Designing a minibinder against a mycobacterial DUF4242 protein

The binder covers a stretch of β-sheet and the adjoining C-terminal tail of its target, a DUF4242 domain-containing protein from Mycobacterium. This surface offers aromatic and aliphatic side chains, a few charged groups, and backbone available for hydrogen bonding. All structures and binding effects described here are computed, and none is measured.

Target sequence: MPNGERARSRYLAEWYTPRLSVQRIGDIAERLRRTLAAMPGEPNAPQLLYAVEVPRDAYAFGVFAADSPEVVLHACQQAGLPADRVTAAVEAL

Starting binder, 64 residues: SEEDNGIRVRVFVVREEGRIRRVPFIAISPDGQMLAGPYTVDLDDEDFRRFAEEEIRRIIRELQ

The predicted pose of the binder on its target:
């Protein structure tokens, strides 16, 4: 059984230009992880599992383990990277 | 998930109104490069399986 799946549901967060046009896209994963590490007192803090940057499109997405999409939105906002969209995702295949 | 030539591919689905509407693919090469993008689609489960198998093969070919 996959070790990470027993924890929580998965959510896809997406970031679109123009917010990304003034930031280094390579910073997104590090900034999110740093923000999440600074939230140790929250029992339901989201965990960033994957972050993917698509530089040619000024686009990025991340997959989180979390209890709700609202927790993901909040964490992204605290990181200064408010997500444009957060949707429930399920690993397939 | 699929693995070929050391490439690992993780596939997720986002369902809206009972249909699969977004499909994030995450391909990780042995040197740590990540290539992916969510696809906007409109598929039932049967069509999704065919789509995903074809797209995984295409992604692996692009990384070779």
């Amino acid at each position: 059984m996959p070790n990470g799946e027993r924890a929580r549901s998965r959510y896809l967060a997406e970031w679109y230009t123009p917010r990304l046009s003034v930031q280094r896209i390579g910073d997104i994963a590090e900034r999110l992880r740093r923000t999440l590490a600074a939230m140790p007192g929250e029992p339901n803090a989201p965990q960033l599992l994957y972050a993917v940057e698509v530089p040619r499109d000024a686009y990025a997405f991340g997959v989180f383990a979390a209890d709700s999409p609202e927790v993901v939105l909040h964490a992204c906002q605290q990181a200064g990277l408010p997500a444009d969209r957060v949707t429930a995702a399920v690993e397939a295949l | 998930s699929e693995e070929d030539n050391g490439i690992r591919v993780r596939v997720f689905v986002v369902r809206e109104e009972g249909r699969i509407r977004r499909v994030p693919f995450i391909a990780i090469s042995p040197d740590g490069q990540m290539l992916a993008g969510p696809y906007t689609v409109d598929l039932d489960d049967e069509d999704f399986r065919r789509f995903a198998e074809e797209e995984i093969r295409r992604i692996i070919r692009e990384l070779q």

On the target, Leu12, Tyr50, Val52, Tyr59, Phe61 and Val63 form a largely hydrophobic patch on the sheet, with Glu14 nearby, and the tail runs from Ala89 to Leu93. The binder's second strand pairs with that tail, while its third and fourth strands lie against the patch. Each trial edits the running best, which at first is the starting design.

Trial 1. For the F48H variant, binding to the target probably deteriorates sharply. Phe48, in the binder's helix, rests against Ala92 and Leu93 at the tip of the target's tail. With histidine there, the binder has no reliably predicted position on the target. Histidine is smaller and more polar, so it plausibly makes a poorer cover for these nonpolar side chains.

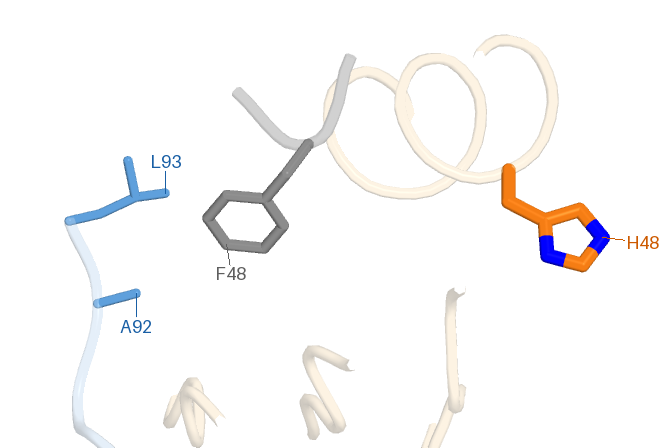
F48H laid onto the earlier design's pose, with the old side chain in gray, the new one in orange, and target residues Ala92 and Leu93 in blue. Dashes in these pictures mark polar contacts in a single prediction; the text counts only contacts that most of the models share.

Trial 2. Against the target, the F12W form is predicted to perform far worse than the running best. Phe12, on the binder's second strand, sits among the target's Tyr50, Val63, Val90 and Glu91, where sheet meets tail. Tryptophan keeps the aromatic character but adds bulk, which these particular surroundings may not accommodate. The variant's placement is too uncertain to confirm that.

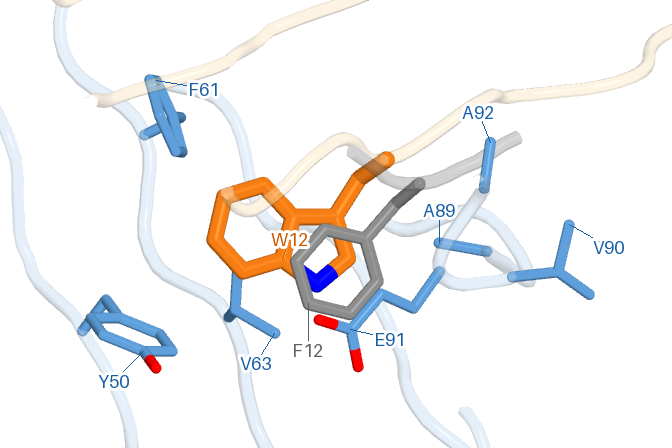
F12W with target residues Tyr50, Phe61, Val63 and Ala89 through Ala92.

Trial 3. The F25V variant probably binds the target much worse. Phe25, on the binder's third strand, only grazes the target's Phe61, yet the valine version yields no dependable complex. The contacts do not explain so large a loss. Because neighbouring side chains on a strand point opposite ways, Phe25 may instead support the binder's own core.

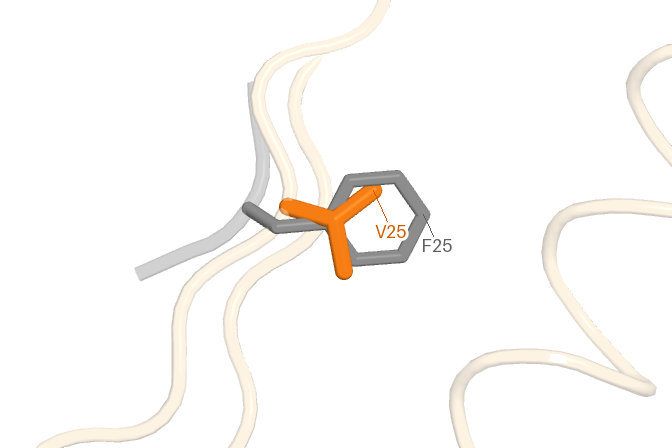
F25V, with no target residue close enough to be drawn.

Trial 4. Set against the running best, the E2V/P24R variant is expected to bind far more weakly. Glu2, on the binder's first strand, has no lasting contact with the target, whereas Pro24, on the third, lies against the target's Leu12 and Phe61. The variant cannot be placed with confidence. Location makes position 24 the likelier cause, but this trial cannot separate the edits.

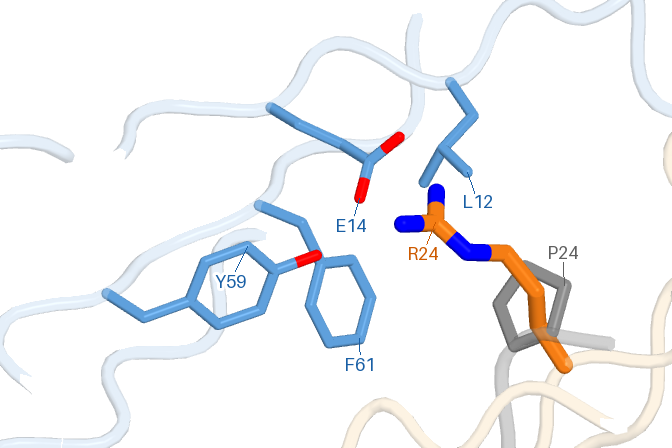
P24R laid onto the earlier design's pose, with target residues Leu12, Glu14, Tyr59 and Phe61.

Trial 5. With P24R/T40D, the prediction is a large regression from the running best. Thr40, on the binder's fourth strand, does not consistently touch the target, so the aspartate replaces no established contact. Pro24 again gives up its place against the target's Leu12 and Phe61, and again no clear binding mode emerges. Suspicion falls on the edit shared with trial 4.

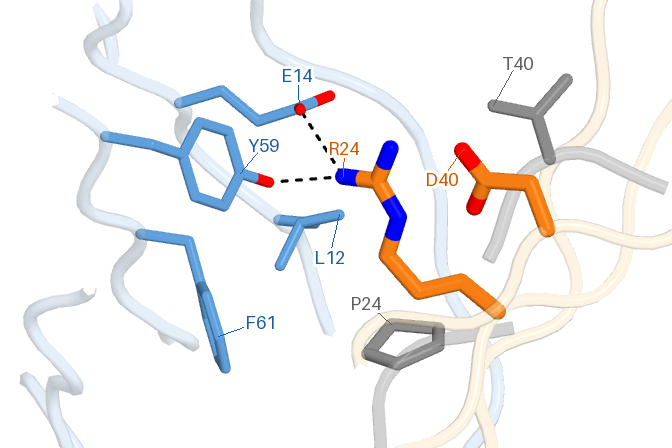
P24R/T40D with target residues Leu12, Glu14, Tyr59 and Phe61.

Trial 6. For P24R alone, binding to the target probably deteriorates severely. This edit is therefore enough to leave the starting design without a convincing bound position. A compact, nonpolar ring against the target's Leu12 and Phe61 becomes a long, flexible, charged side chain. In this sequence, arginine presumably fails to settle where its charge can be satisfied.

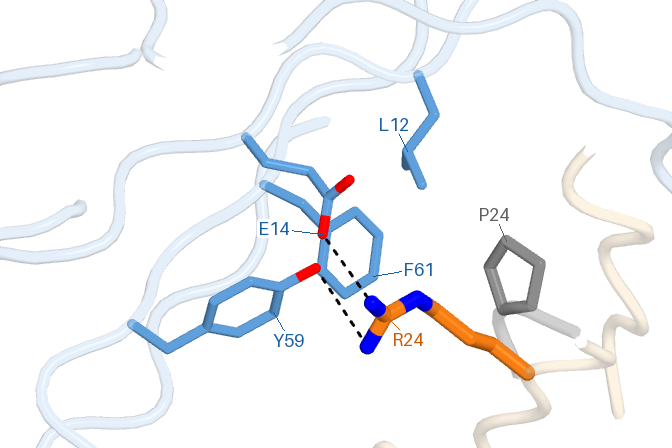
P24R with target residues Leu12, Glu14, Tyr59 and Phe61.

Trial 7. The F12W/R22Q form is computed to perform far worse against the target than the running best. Arg22, on the binder's third strand, forms a salt bridge with the target's Glu14 but also lies near the target's positively charged Arg85. Neutral glutamine would remove both attraction and repulsion. No trustworthy complex results, and since F12W alone does similar damage, the effect of R22Q is unknown.

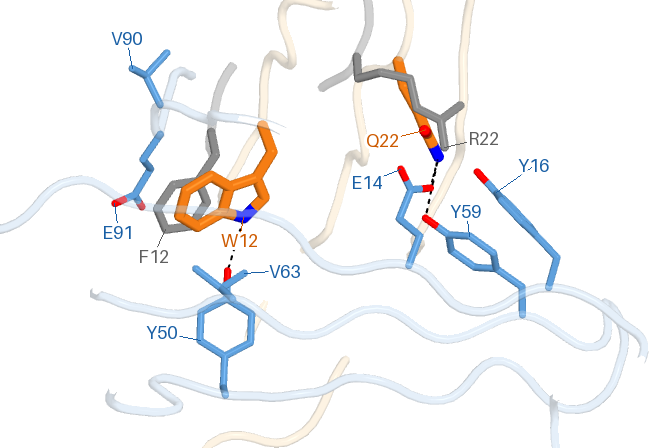
F12W/R22Q with target residues including Glu14, Tyr50, Val63 and Glu91.

Trial 8. The V14M variant probably binds the target far less well. Val14, on the binder's second strand, meets the target's Thr87 and Ala89, where the last strand becomes the tail. Valine branches close to the backbone, a shape that favors β-strands. The longer, more flexible methionine may lose both that preference and the fit, though its contacts cannot be read from the uncertain model.

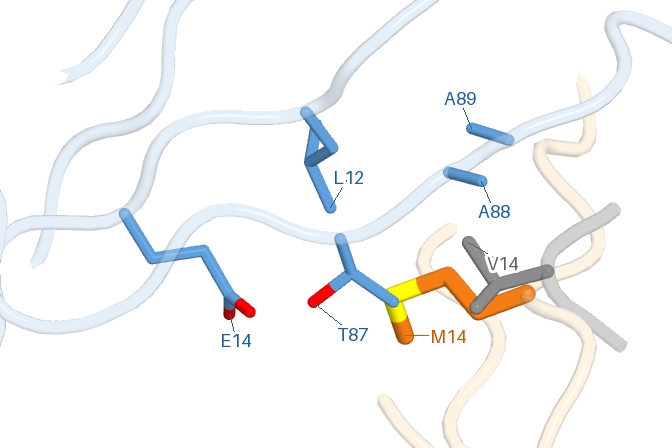
V14M with target residues Leu12, Glu14, Thr87, Ala88 and Ala89.

Trial 9. Compared with the running best, the V14A variant is predicted to bind much more weakly. Alanine offers less surface to the target's Thr87 and Ala89, and the binder's placement is again unresolved. With both a longer and a shorter replacement faring badly, valine's branched shape seems to matter.

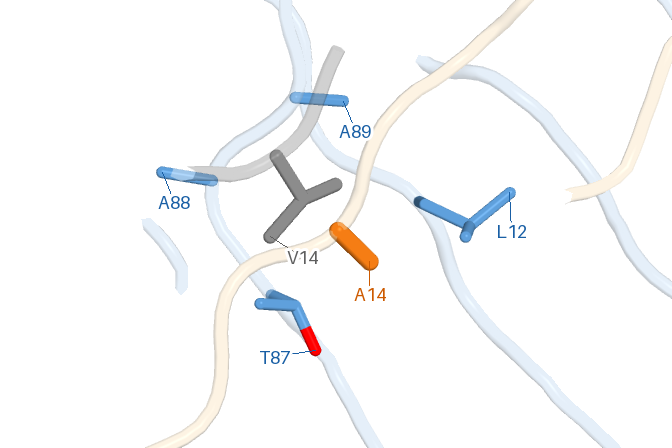
V14A with target residues Leu12, Thr87, Ala88 and Ala89.

Trial 10. For I26D, the computed result is a steep regression from the running best. Ile26, on the binder's third strand, nestles among the target's Tyr50, Val52 and Phe61. The aspartate variant finds no well-defined place on the target. A likely reason is the cost of stripping water from a carboxylate and burying it in a hydrophobic patch.

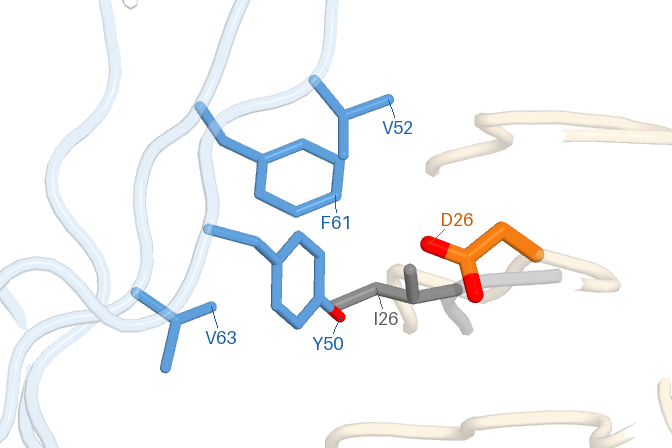
I26D with target residues Tyr50, Val52, Phe61 and Val63.

Trial 11. For the F12V variant, binding to the target probably falls off greatly. The binder's Phe12 ring reaches from the target's Tyr50 and Val63 across to Val90 and Glu91 of its tail. Valine suits a strand but is presumably too short to span that space, and no credible bound arrangement is found.

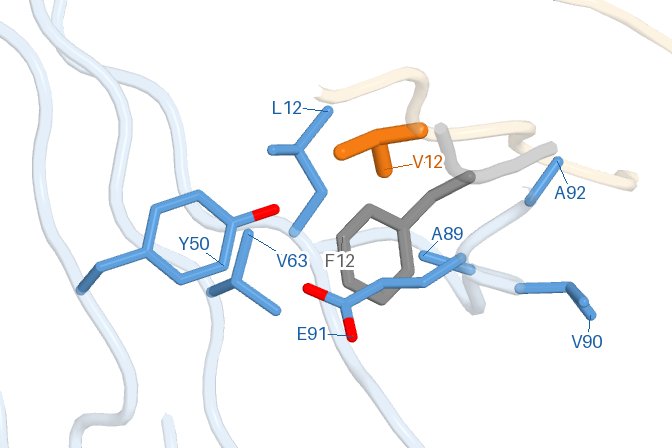
F12V with target residues Leu12, Tyr50, Val63 and Ala89 through Ala92.

Trial 12. Against the target, the F12H/A36F form is expected to perform much worse than the running best. Histidine puts a smaller, more polar ring at binder position 12. Ala36, on the binder's fourth strand, already touches the target's Phe61, so phenylalanine could crowd it. Either edit or both may be responsible, and the complex is too poorly defined to tell.

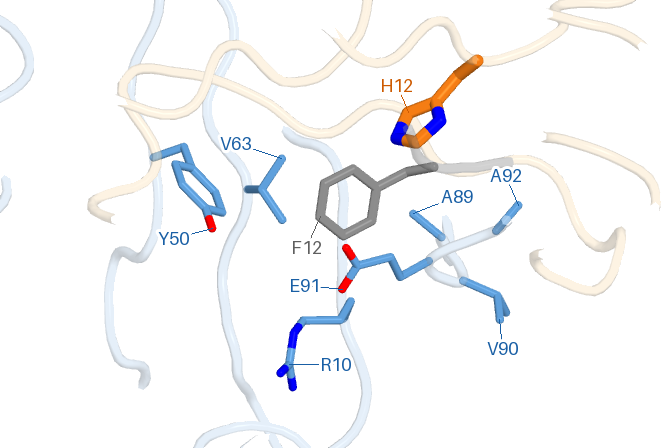
F12H laid onto the earlier design's pose, with target residues Arg10, Tyr50, Val63 and Ala89 through Ala92.

Trial 13. The R10G variant probably binds the target far worse. The binder's Arg10, on its second strand, lies against the target's Tyr50, hydrogen bonds to it, and forms a salt bridge with the target's Glu91. Glycine has no side chain to do any of this and may also loosen the strand, which could explain why the binder no longer takes a definite position.

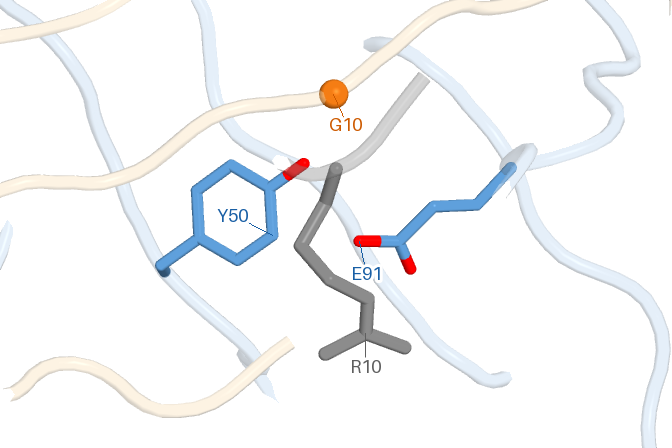
R10G with target residues Tyr50 and Glu91.

Trial 14. Set against the running best, the G37S variant is predicted to bind tighter. Gly37, on the binder's fourth strand, just brushes the target's Phe61, and serine makes no persistent target contact. The neighbouring binder residue Pro38, however, gains contact with the target's Val54. Serine restricts the backbone more than glycine does, so the benefit may come indirectly from a steadier strand. G37S is carried forward in the new running best.

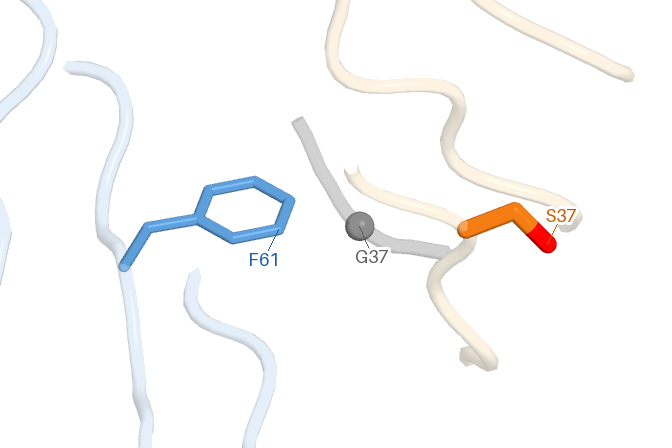
G37S with target residue Phe61.

Trial 15. With V14Y/I28V, the modelled outcome is a large regression from the running best. In the G37S design, the binder's Val14 touches the target's Leu12 and Ala89, and its third-strand Ile28 touches the target's Tyr50. Tyrosine adds considerable bulk at one site while valine trims the other, and the variant has no secure placement. The loss fits a preference for valine at position 14, but I28V may contribute. Neither edit is kept.

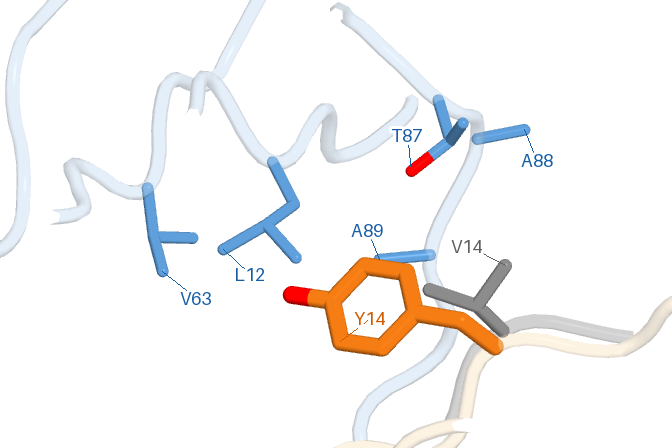
V14Y with target residues Leu12, Val63, Thr87, Ala88 and Ala89.

Trial 16. For the F12W/P24R variant, binding to the target probably improves. The binder's Trp12 keeps phenylalanine's contacts with the target's Tyr50, Val63 and Glu91 and also reaches the target's Arg10, Ala89 and Val90. The binder's Arg24 still lies against the target's Leu12 and Phe61, and adds a salt bridge to its Glu14 and a hydrogen bond to its Tyr59. Arginine appears to suit this border of the patch, with its hydrocarbon stem on nonpolar surface and its charged tip among polar partners. Elsewhere, binder Val13 gains packing against target Ala92 and binder Arg22 against target Thr87, while binder Ile28 leaves target Tyr50. Each edit alone is strongly unfavorable in the starting design, so they may depend on each other, on Ser37, or on both; no variant distinguishes these possibilities. Both edits are kept.

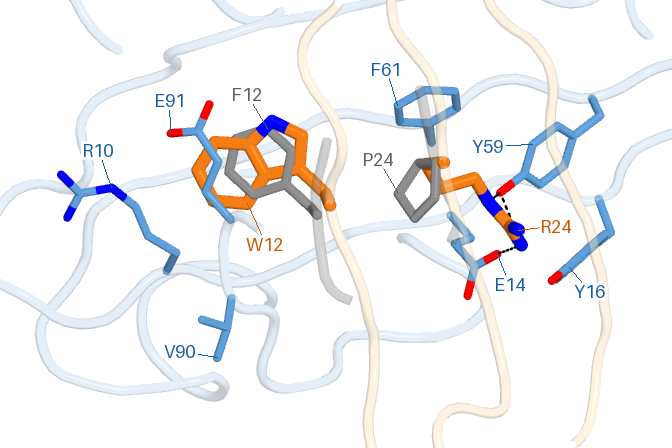
F12W/P24R with target residues Arg10, Glu14, Tyr16, Tyr59, Phe61, Val90 and Glu91.

The best design overall is F12W/P24R/G37S. It is predicted to bind far better than the starting design, and its interface is modelled with confidence.

Final sequence: SEEDNGIRVRVWVVREEGRIRRVRFIAISPDGQMLASPYTVDLDDEDFRRFAEEEIRRIIRELQ

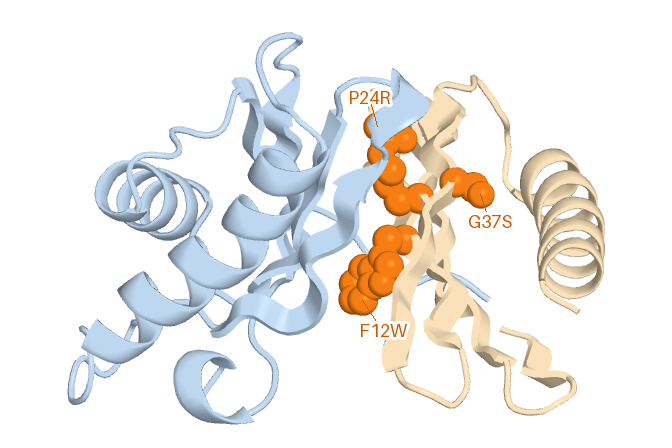
The whole final complex, with the target in pale blue, the binder in pale orange, and the side chains changed by F12W/P24R/G37S as orange spheres.

The predictions favor a binder that holds the target's tail and covers the sheet beside it. Along the tail, binder Val11 and Val13 make backbone hydrogen bonds to target Ala92 and Val90, respectively, and a nonpolar ring at binder position 48 covers the tip. Binder position 12 calls for a large aromatic side chain between tail and sheet. Over the target's Tyr50, Val52, Tyr59 and Phe61, the best design places the nonpolar Ile26, Met34, Ala36 and Pro38.

Around that centre, the predictions favor arginines with acidic partners: binder Arg10 with target Glu91, and binder Arg22 and Arg24 with target Glu14. Serine is preferred to glycine at binder position 37, and Trp12 and Arg24 are favored only where tried together alongside that serine, so the three are best kept as a set.

The computed outcomes argue against a negative charge at binder position 26, a small side chain at 12, histidine at 48 and glycine at 10. They also favor keeping the binder's Val14 and Phe25, although neither is among the final design's steady contacts with the target.